The target was the dinitrogenase iron-molybdenum cofactor biosynthesis protein from Prolixibacteraceae, or possibly one domain of it.

Target sequence: MKIIITSTGDNLNAKFDLRFGRAGWFCVYDKETKTTDFIKNNFKDLNGGAGTKSSEMVAELGAKQVVSGHFGPKAKDLLERLKIQMIALDEEELEVEEIINKLQNN

Starting minibinder sequence: MEYWYFVTVKANGKEFQFLTKVKDNPLGMNKIIAKAKRLARSYGVTPDLDSDVYPDFEYEDPNGFYLSIRRIKV

Predicted complex (target, then binder):
Amino acid sequence: MKIIITSTGDNLNAKFDLRFGRAGWFCVYDKETKTTDFIKNNFKDLNGGAGTKSSEMVAELGAKQVVSGHFGPKAKDLLERLKIQMIALDEEELEVEEIINKLQNN
Amino acid sequence: MEYWYFVTVKANGKEFQFLTKVKDNPLGMNKIIAKAKRLARSYGVTPDLDSDVYPDFEYEDPNGFYLSIRRIKV
Repeated sequence: MKIIITSTGDNLNAKFDLRFGRAGWFCVYDKETKTTDFIKNNFKDLNGGAGTKSSEMVAELGAKQVVSGHFGPKAKDLLERLKIQMIALDEEELEVEEIINKLQNN
Repeated sequence: MEYWYFVTVKANGKEFQFLTKVKDNPLGMNKIIAKAKRLARSYGVTPDLDSDVYPDFEYEDPNGFYLSIRRIKV
């Protein structure tokens, strides 16, 4: 199972990004293999539709769950239709690795 | 002391989850319950939860509100 975590940078020590559609990076955590990969969000600077495009991107990456702080209404609707579970977290001081550690025993 | 909790809310065929850090006391639990009730109402369900809540809690009411609160091991 793959979980997406929105990140401000391309490594485990980067801060969690509270923005879903305009996040800087997507951390792809594979819970089965316990591996991570960081994918740049090329839609963060779109002049509209970032939430929709980011939702489609995380689905194409094979995510079943997405951890982020703020999901816009269009992103919420699309992620629900795509059967991707949203996990909200409103804590910007956490590093991506800290979030992964919380998810590993879940 | 504060602990991390993984919270699942289901209502009207929709599911939403959140991670939160609150004190392990009635005030902390009330913060989780309040957020869960707001989510359920946004899905069109009025929660019928009228009891004290403990960590590692699971509840489903007749109105279709489901709440799960699990303390995260670190």

All structures and outcomes were computed rather than measured, with each effect inferred by comparing predicted interfaces.

## Trial 1: p.Val74Glu

The first mutation, p.Val74Glu, changed the binder's C-terminal residue, a loop valine with no lasting hold on the target. It was predicted to improve binding, and the variant became the running best.

Glu74 formed a salt bridge with Lys102, in a target helix. The gain probably came from offering that lysine an opposite charge, which valine could not supply.

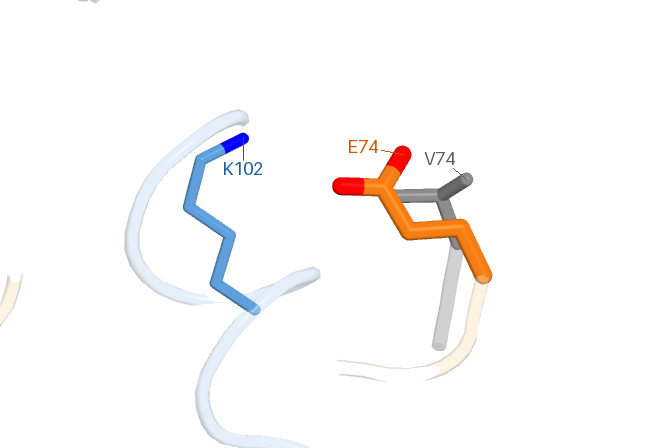
Close-up of p.Val74Glu with target Lys102, showing the old side chain in gray, the new one in orange and the target residue in blue. Throughout, dashed lines are the polar contacts of just the one model drawn; the description keeps to bonds found in a majority of the models.

## Trial 2: p.Gln17Phe

Gln17, in the binder's second strand, lay against target Ile87 and made backbone hydrogen bonds with target Met86 and Ala88. With p.Gln17Phe, predicted affinity was essentially unchanged, so glutamine stayed.

The new ring contacted target Gln85, Met86 and Ile87. The backbone bond to Ala88 survived, but the one to Met86 disappeared, as did the contact between binder Phe16 and Met86. Extra side-chain packing may have been offset by poorer pairing between the strands.

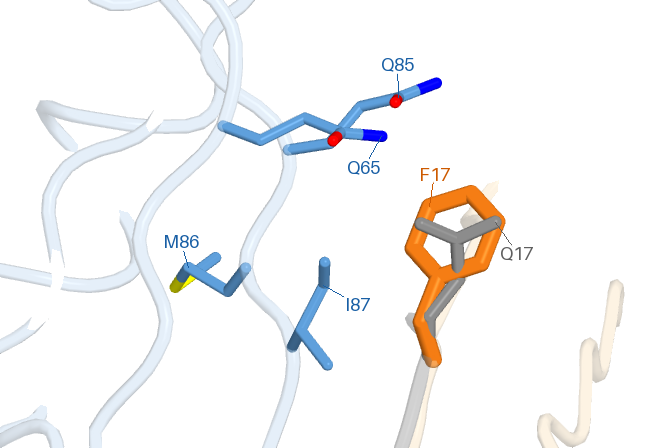
p.Gln17Phe with target Gln65, Gln85, Met86 and Ile87.

## Trial 3: p.Trp4Leu

In the binder's first strand, p.Trp4Leu replaced a tryptophan that rested against target Leu89, Glu91, Leu94 and Lys102. The calculation strongly disfavored the mutation, and it was discarded.

The variant could not be placed reliably on the target. Tryptophan's broad ring system can cover both leucines and the hydrocarbon portions of charged side chains. Leucine is also hydrophobic, but was probably too small to span this patch.

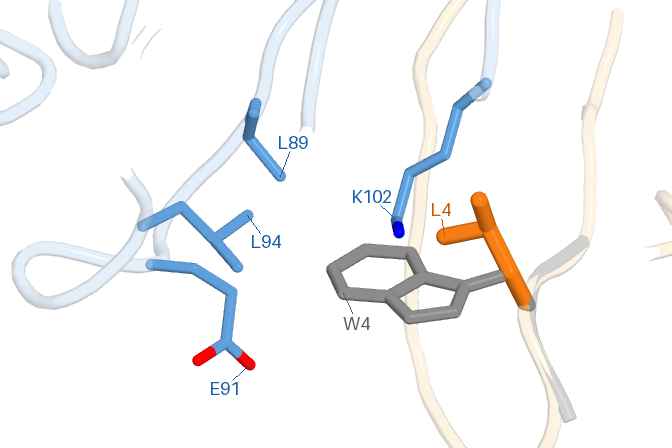
p.Trp4Leu laid onto the earlier design's pose, with target Leu89, Glu91, Leu94 and Lys102.

## Trial 4: p.Phe6Gln

Further along the first strand, Phe6 leaned on target Ile87. The mutation p.Phe6Gln was neither favored nor disfavored, and the running best stood.

Gln6 only grazed target Ile87 and Asn106, while binder Phe16 gained a contact with target Phe71. Since a polar side chain did about as well, the aromatic ring at position 6 seemed to bring little net benefit.

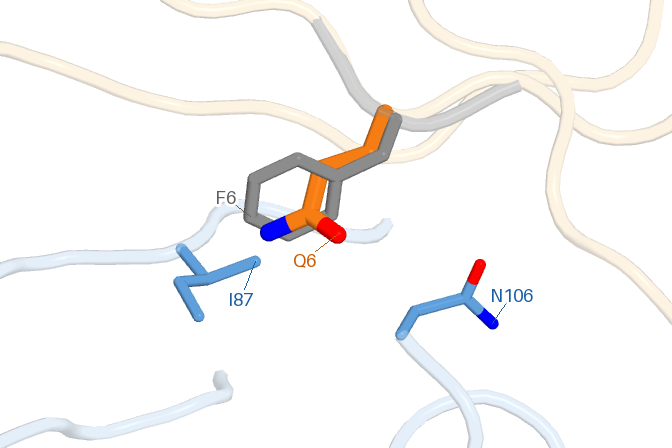
p.Phe6Gln with target Ile87 and Asn106.

## Trial 5: p.Glu15Met

The mutation p.Glu15Met replaced a second-strand glutamate that hydrogen-bonded to target Gln85. It made no appreciable difference to predicted binding and was not kept.

Met15 lay against the same glutamine without the hydrogen bond. One long side chain had replaced another, and the trade of a polar contact for a nonpolar one apparently came out even.

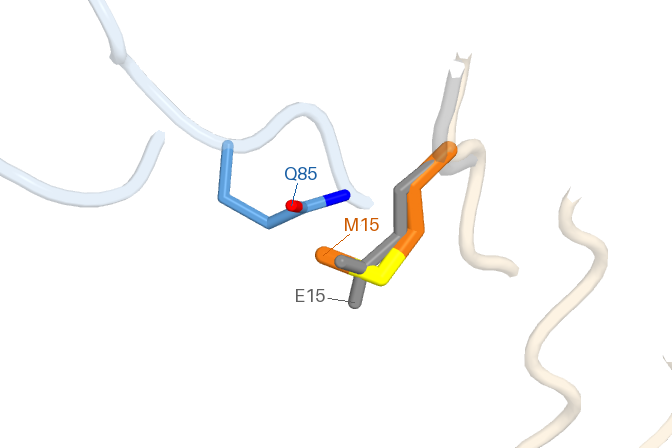
p.Glu15Met with target Gln85.

## Trial 6: p.Leu27Glu, p.Tyr43Phe and p.Leu67Ile

This trial combined p.Leu27Glu and p.Tyr43Phe, in the binder's helix, with p.Leu67Ile in its fourth strand. Neither leucine engaged the target consistently, and Tyr43 only brushed target Glu80. Predicted affinity held level, and the set was left behind.

None of the new side chains kept up a contact with the target. That fitted a peripheral role for these positions, although their separate effects could not be told apart.

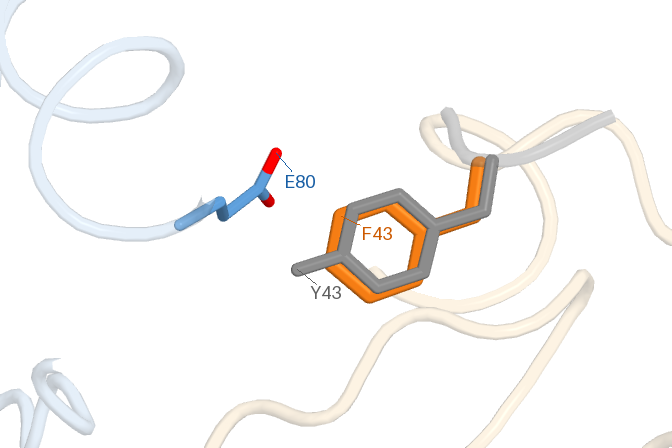
p.Tyr43Phe with target Glu80.

## Trial 7: p.Tyr43Asn

Next, p.Tyr43Asn put a small polar residue in place of the helix tyrosine that skimmed target Glu80. The calculation had no clear preference, so tyrosine remained.

Asn43 did not engage the target. Elsewhere, binder Phe16 lost contact with target Met86 and Ala88, and binder Gln17 lost its backbone bond to Met86. The contacts did not explain why these losses carried no evident cost.

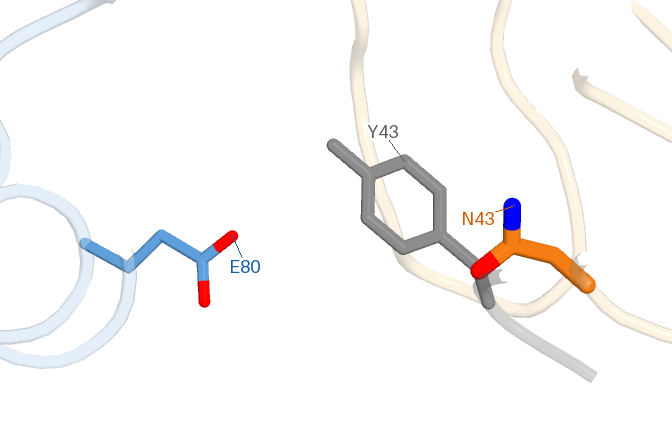
p.Tyr43Asn with target Glu80.

## Trial 8: p.Glu74Asp

The mutation p.Glu74Asp shortened the terminal side chain that formed the salt bridge with target Lys102. Predicted binding was about the same, and Glu74 was retained.

Asp74 lacked the bridge and made only a glancing contact with target Asn105. This qualified the lesson of the first trial: a negative charge in the neighborhood of Lys102 may have mattered more than a direct ion pair.

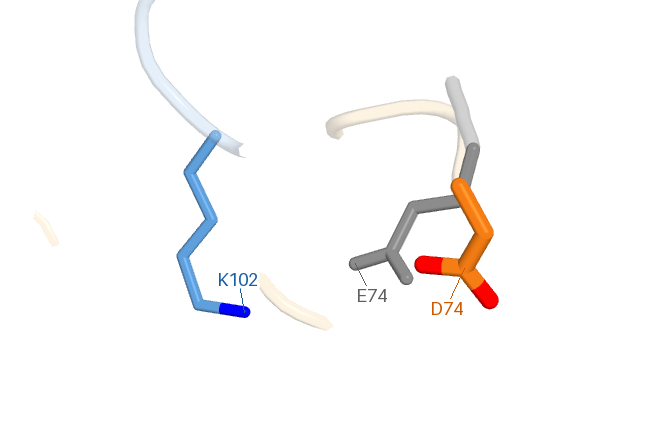
p.Glu74Asp with target Lys102.

## Trial 9: p.Leu19Tyr

Leu19, in the second strand, sat against target Ile87 and made a backbone hydrogen bond with target Ala88. The mutation p.Leu19Tyr was predicted to impair binding severely and was dropped.

No dependable bound arrangement emerged. Tyrosine is longer and more rigid than leucine and ends in a polar hydroxyl. It may have fitted poorly in this hydrophobic spot, keeping the neighboring backbones from pairing.

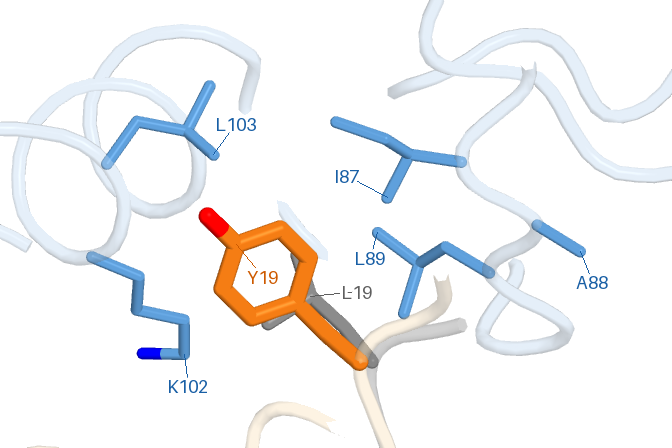
p.Leu19Tyr laid onto the earlier design's pose, with target Ile87, Ala88, Leu89, Lys102 and Leu103.

## Trial 10: p.Ile72Lys

In the binder's C-terminal loop, p.Ile72Lys replaced an isoleucine that nestled against target Lys102 and Asn106. Predicted affinity decreased sharply, so isoleucine stayed.

The variant's position on the target was uncertain. Isoleucine can lie along the hydrocarbon stem of a lysine, whereas the mutation probably disrupted that fit and brought a repelling positive charge close to Lys102.

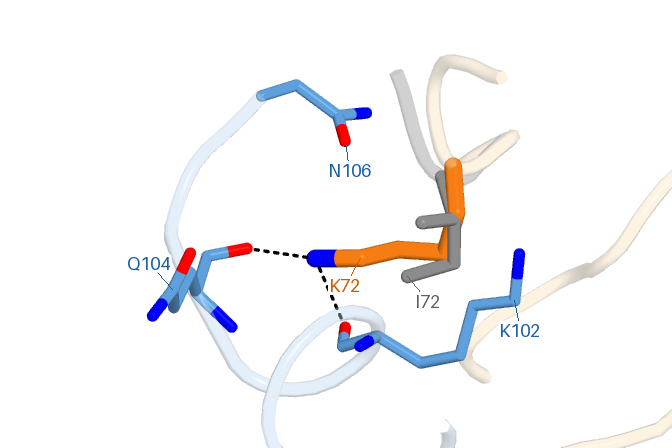
p.Ile72Lys with target Lys102, Gln104 and Asn106.

## Trial 11: p.Phe6Leu, p.Lys10Arg and p.Tyr43Phe

Here p.Phe6Leu and p.Lys10Arg, in the first strand, were combined with p.Tyr43Phe in the helix. Phe6 had rested on target Ile87, Lys10 had no regular partner on the target, and Tyr43 had lightly touched target Glu80. The calculation favored the combination, and all three mutations entered the running best.

Leu6 made only faint contact with Ile87, and neither Arg10 nor Phe43 engaged the target. The contacts offered no explanation for the gain, and this trial alone could not assign it to any one mutation.

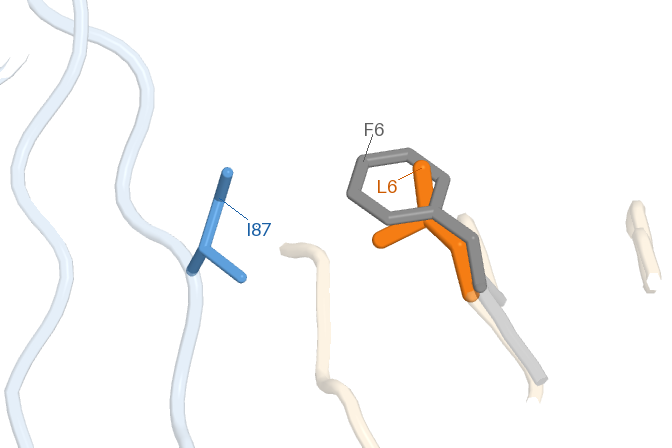
p.Phe6Leu with target Ile87.

## Trial 12: p.Lys14Glu, p.Phe16Lys and p.Gln17Glu

The mutations p.Lys14Glu, p.Phe16Lys and p.Gln17Glu all fell in the second strand. Lys14 had formed a salt bridge with target Glu80, and Phe16 had contacted target Phe71, Lys76, Met86 and Ala88. Gln17 had lain against target Gln85 and Ile87, with backbone bonds to Met86 and Ala88. Together, the mutations were predicted to impair binding greatly, and none was kept.

The calculation did not settle on a trustworthy complex. Glu14 could have repelled Glu80, Lys16 put a charge on a largely hydrophobic patch near Lys76, and Glu17 added a charge beside Ile87. Any or all of these might have been responsible.

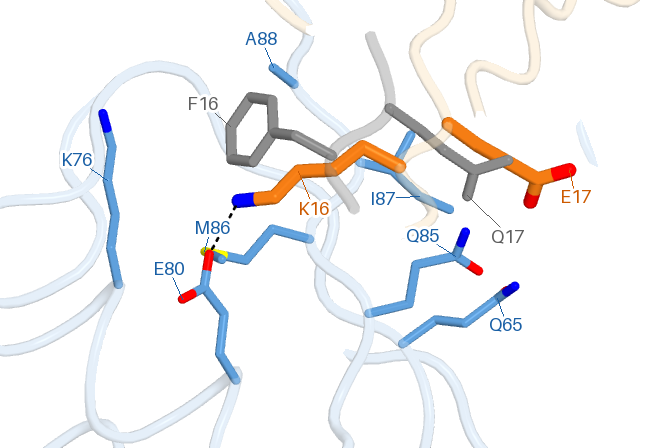
p.Gln17Glu and p.Phe16Lys with target Gln65, Lys76, Glu80, Gln85, Met86, Ile87 and Ala88.

## Trial 13: p.Leu19Val

With p.Leu19Val, a smaller residue replaced the second-strand leucine, which now contacted target Ile87 and Leu89 and kept its backbone bond to target Ala88. Predicted affinity decreased steeply, and Leu19 remained.

As with tyrosine, no convincing binding geometry was found. Valine generally suits strands, but it may have been too short to fill the space here. The poor results with both a larger and a smaller side chain suggested a close fit to leucine's shape.

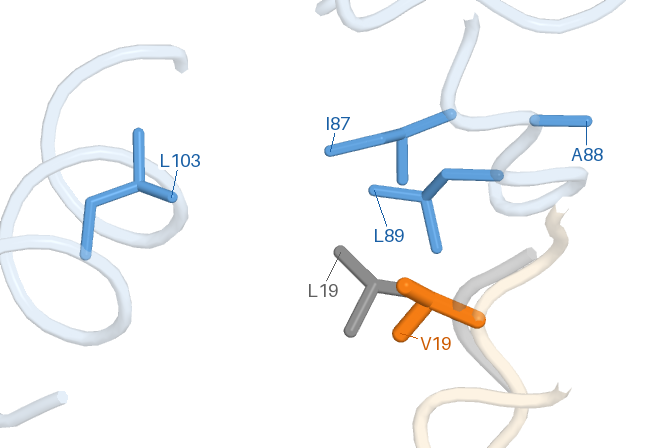
p.Leu19Val with target Ile87, Ala88, Leu89 and Leu103.

## Trial 14: p.Leu6Phe

The mutation p.Leu6Phe restored the original first-strand residue in place of the leucine that grazed target Ile87, leaving Arg10 and Phe43 intact. It was disfavored by the calculation, so leucine was kept.

Phe6 made fuller contact with Ile87, and binder Lys73 gained a backbone hydrogen bond to target Asn105. However, binder Gln17 lost contact with target Gln85, and binder Ile72 with target Asn106. The ring may have nudged its neighbors out of place. By isolating position 6, this reversal indicated that Leu6 had contributed to the gain in trial 11.

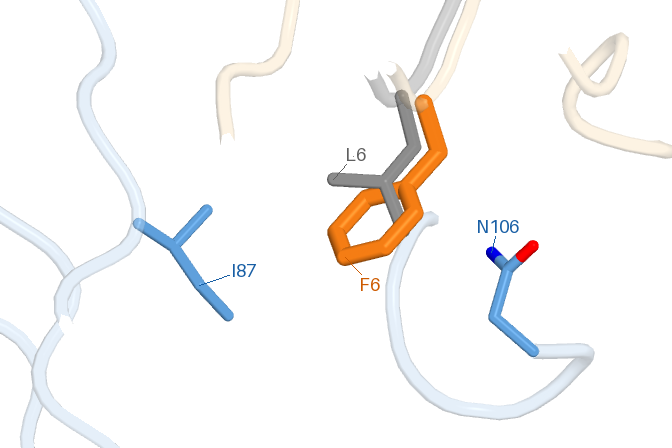
p.Leu6Phe with target Ile87 and Asn106.

## Trial 15: p.Glu15Ser

In the running best, Glu15 of the second strand made only marginal contact with target Gln85. With p.Glu15Ser, predicted affinity increased greatly, and the variant became the new running best.

Ser15 formed backbone hydrogen bonds with target Glu80 and Gln85, plus a further hydrogen bond to Gln85, although binder Leu19 lost contact with target Leu89. Methionine had also removed the negative charge, without benefit, so charge removal alone was an unlikely explanation. More plausibly, the short, polar serine let the strand approach closely enough to make these bonds.

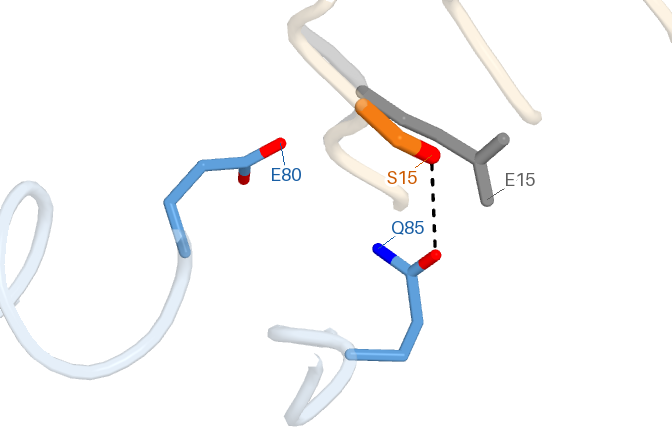
p.Glu15Ser with target Glu80 and Gln85.

## Trial 16: p.Leu6Tyr

The mutation p.Leu6Tyr replaced the first-strand leucine, still only in light contact with target Ile87. It was strongly disfavored by the calculation and was set aside.

Tyr6 pressed against Ile87, so closer contact again came with weaker predicted binding. Aromatic bulk may have crowded this site, with the hydroxyl adding to the difficulty. Glutamine had merely matched phenylalanine, which suggested that leucine benefited from being both less bulky and nonpolar.

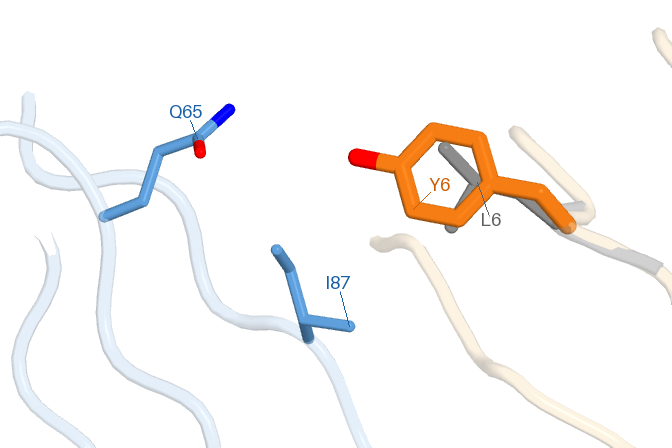
p.Leu6Tyr with target Gln65 and Ile87.

## Trial 17: p.Ile69Val

In the fourth strand, p.Ile69Val trimmed a methyl group from a residue with no sustained target contact. Predicted affinity was much as before, and isoleucine stayed.

Val69 likewise did not engage the target. A conservative mutation outside the interface probably left the binding surface undisturbed.

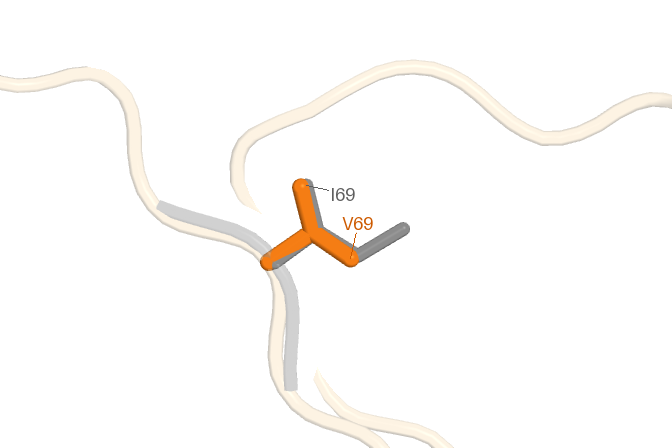
Close-up of p.Ile69Val, with no target residue near enough to be drawn.

## The final design

The overall best was the design from trial 15, carrying p.Phe6Leu, p.Lys10Arg, p.Glu15Ser, p.Tyr43Phe and p.Val74Glu. It was predicted to bind far better than the starting design, and its interface was modelled with confidence.

Final sequence: MEYWYLVTVRANGKSFQFLTKVKDNPLGMNKIIAKAKRLARSFGVTPDLDSDVYPDFEYEDPNGFYLSIRRIKE

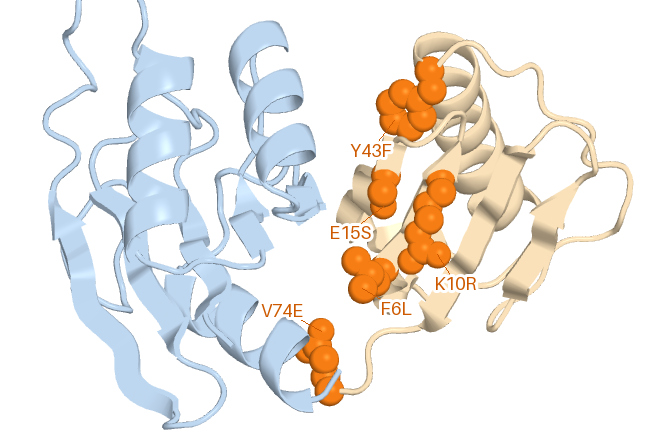
The whole final complex, with the target in pale blue, the binder in pale orange and the side chains that differ from the start as orange spheres.

## What the target wanted from a binder

The predictions favored a binder strand paired with the target strand from Gln85 to Ala88, held by backbone hydrogen bonds from binder Ser15, Gln17 and Leu19. Position 15 did best with a small polar side chain able to bond to target Gln85. Position 17 accepted glutamine or phenylalanine, whereas position 19 preferred leucine against target Ile87. Binder Phe16 covered target Phe71, Met86 and Ala88, and binder Phe18 also met Ala88, though neither was tested alone.

Beside this strand, the calculation favored a broad aromatic residue, binder Trp4, over target Leu89, Glu91, Leu94 and Lys102, and leucine at binder position 6. Near target Lys102, it preferred hydrophobic Ile72 and an acidic residue at binder position 74, while the backbone of binder Lys73 bonded to target Asn106.

The predictions argued against shrinking Trp4, swapping Leu19 for tyrosine or valine, placing an aromatic ring at position 6, putting a positive charge at position 72, or changing the charges at positions 14, 16 and 17 together. At position 6 in particular, they favored a side chain that seemed to suit its neighbors over one that simply touched more of the target.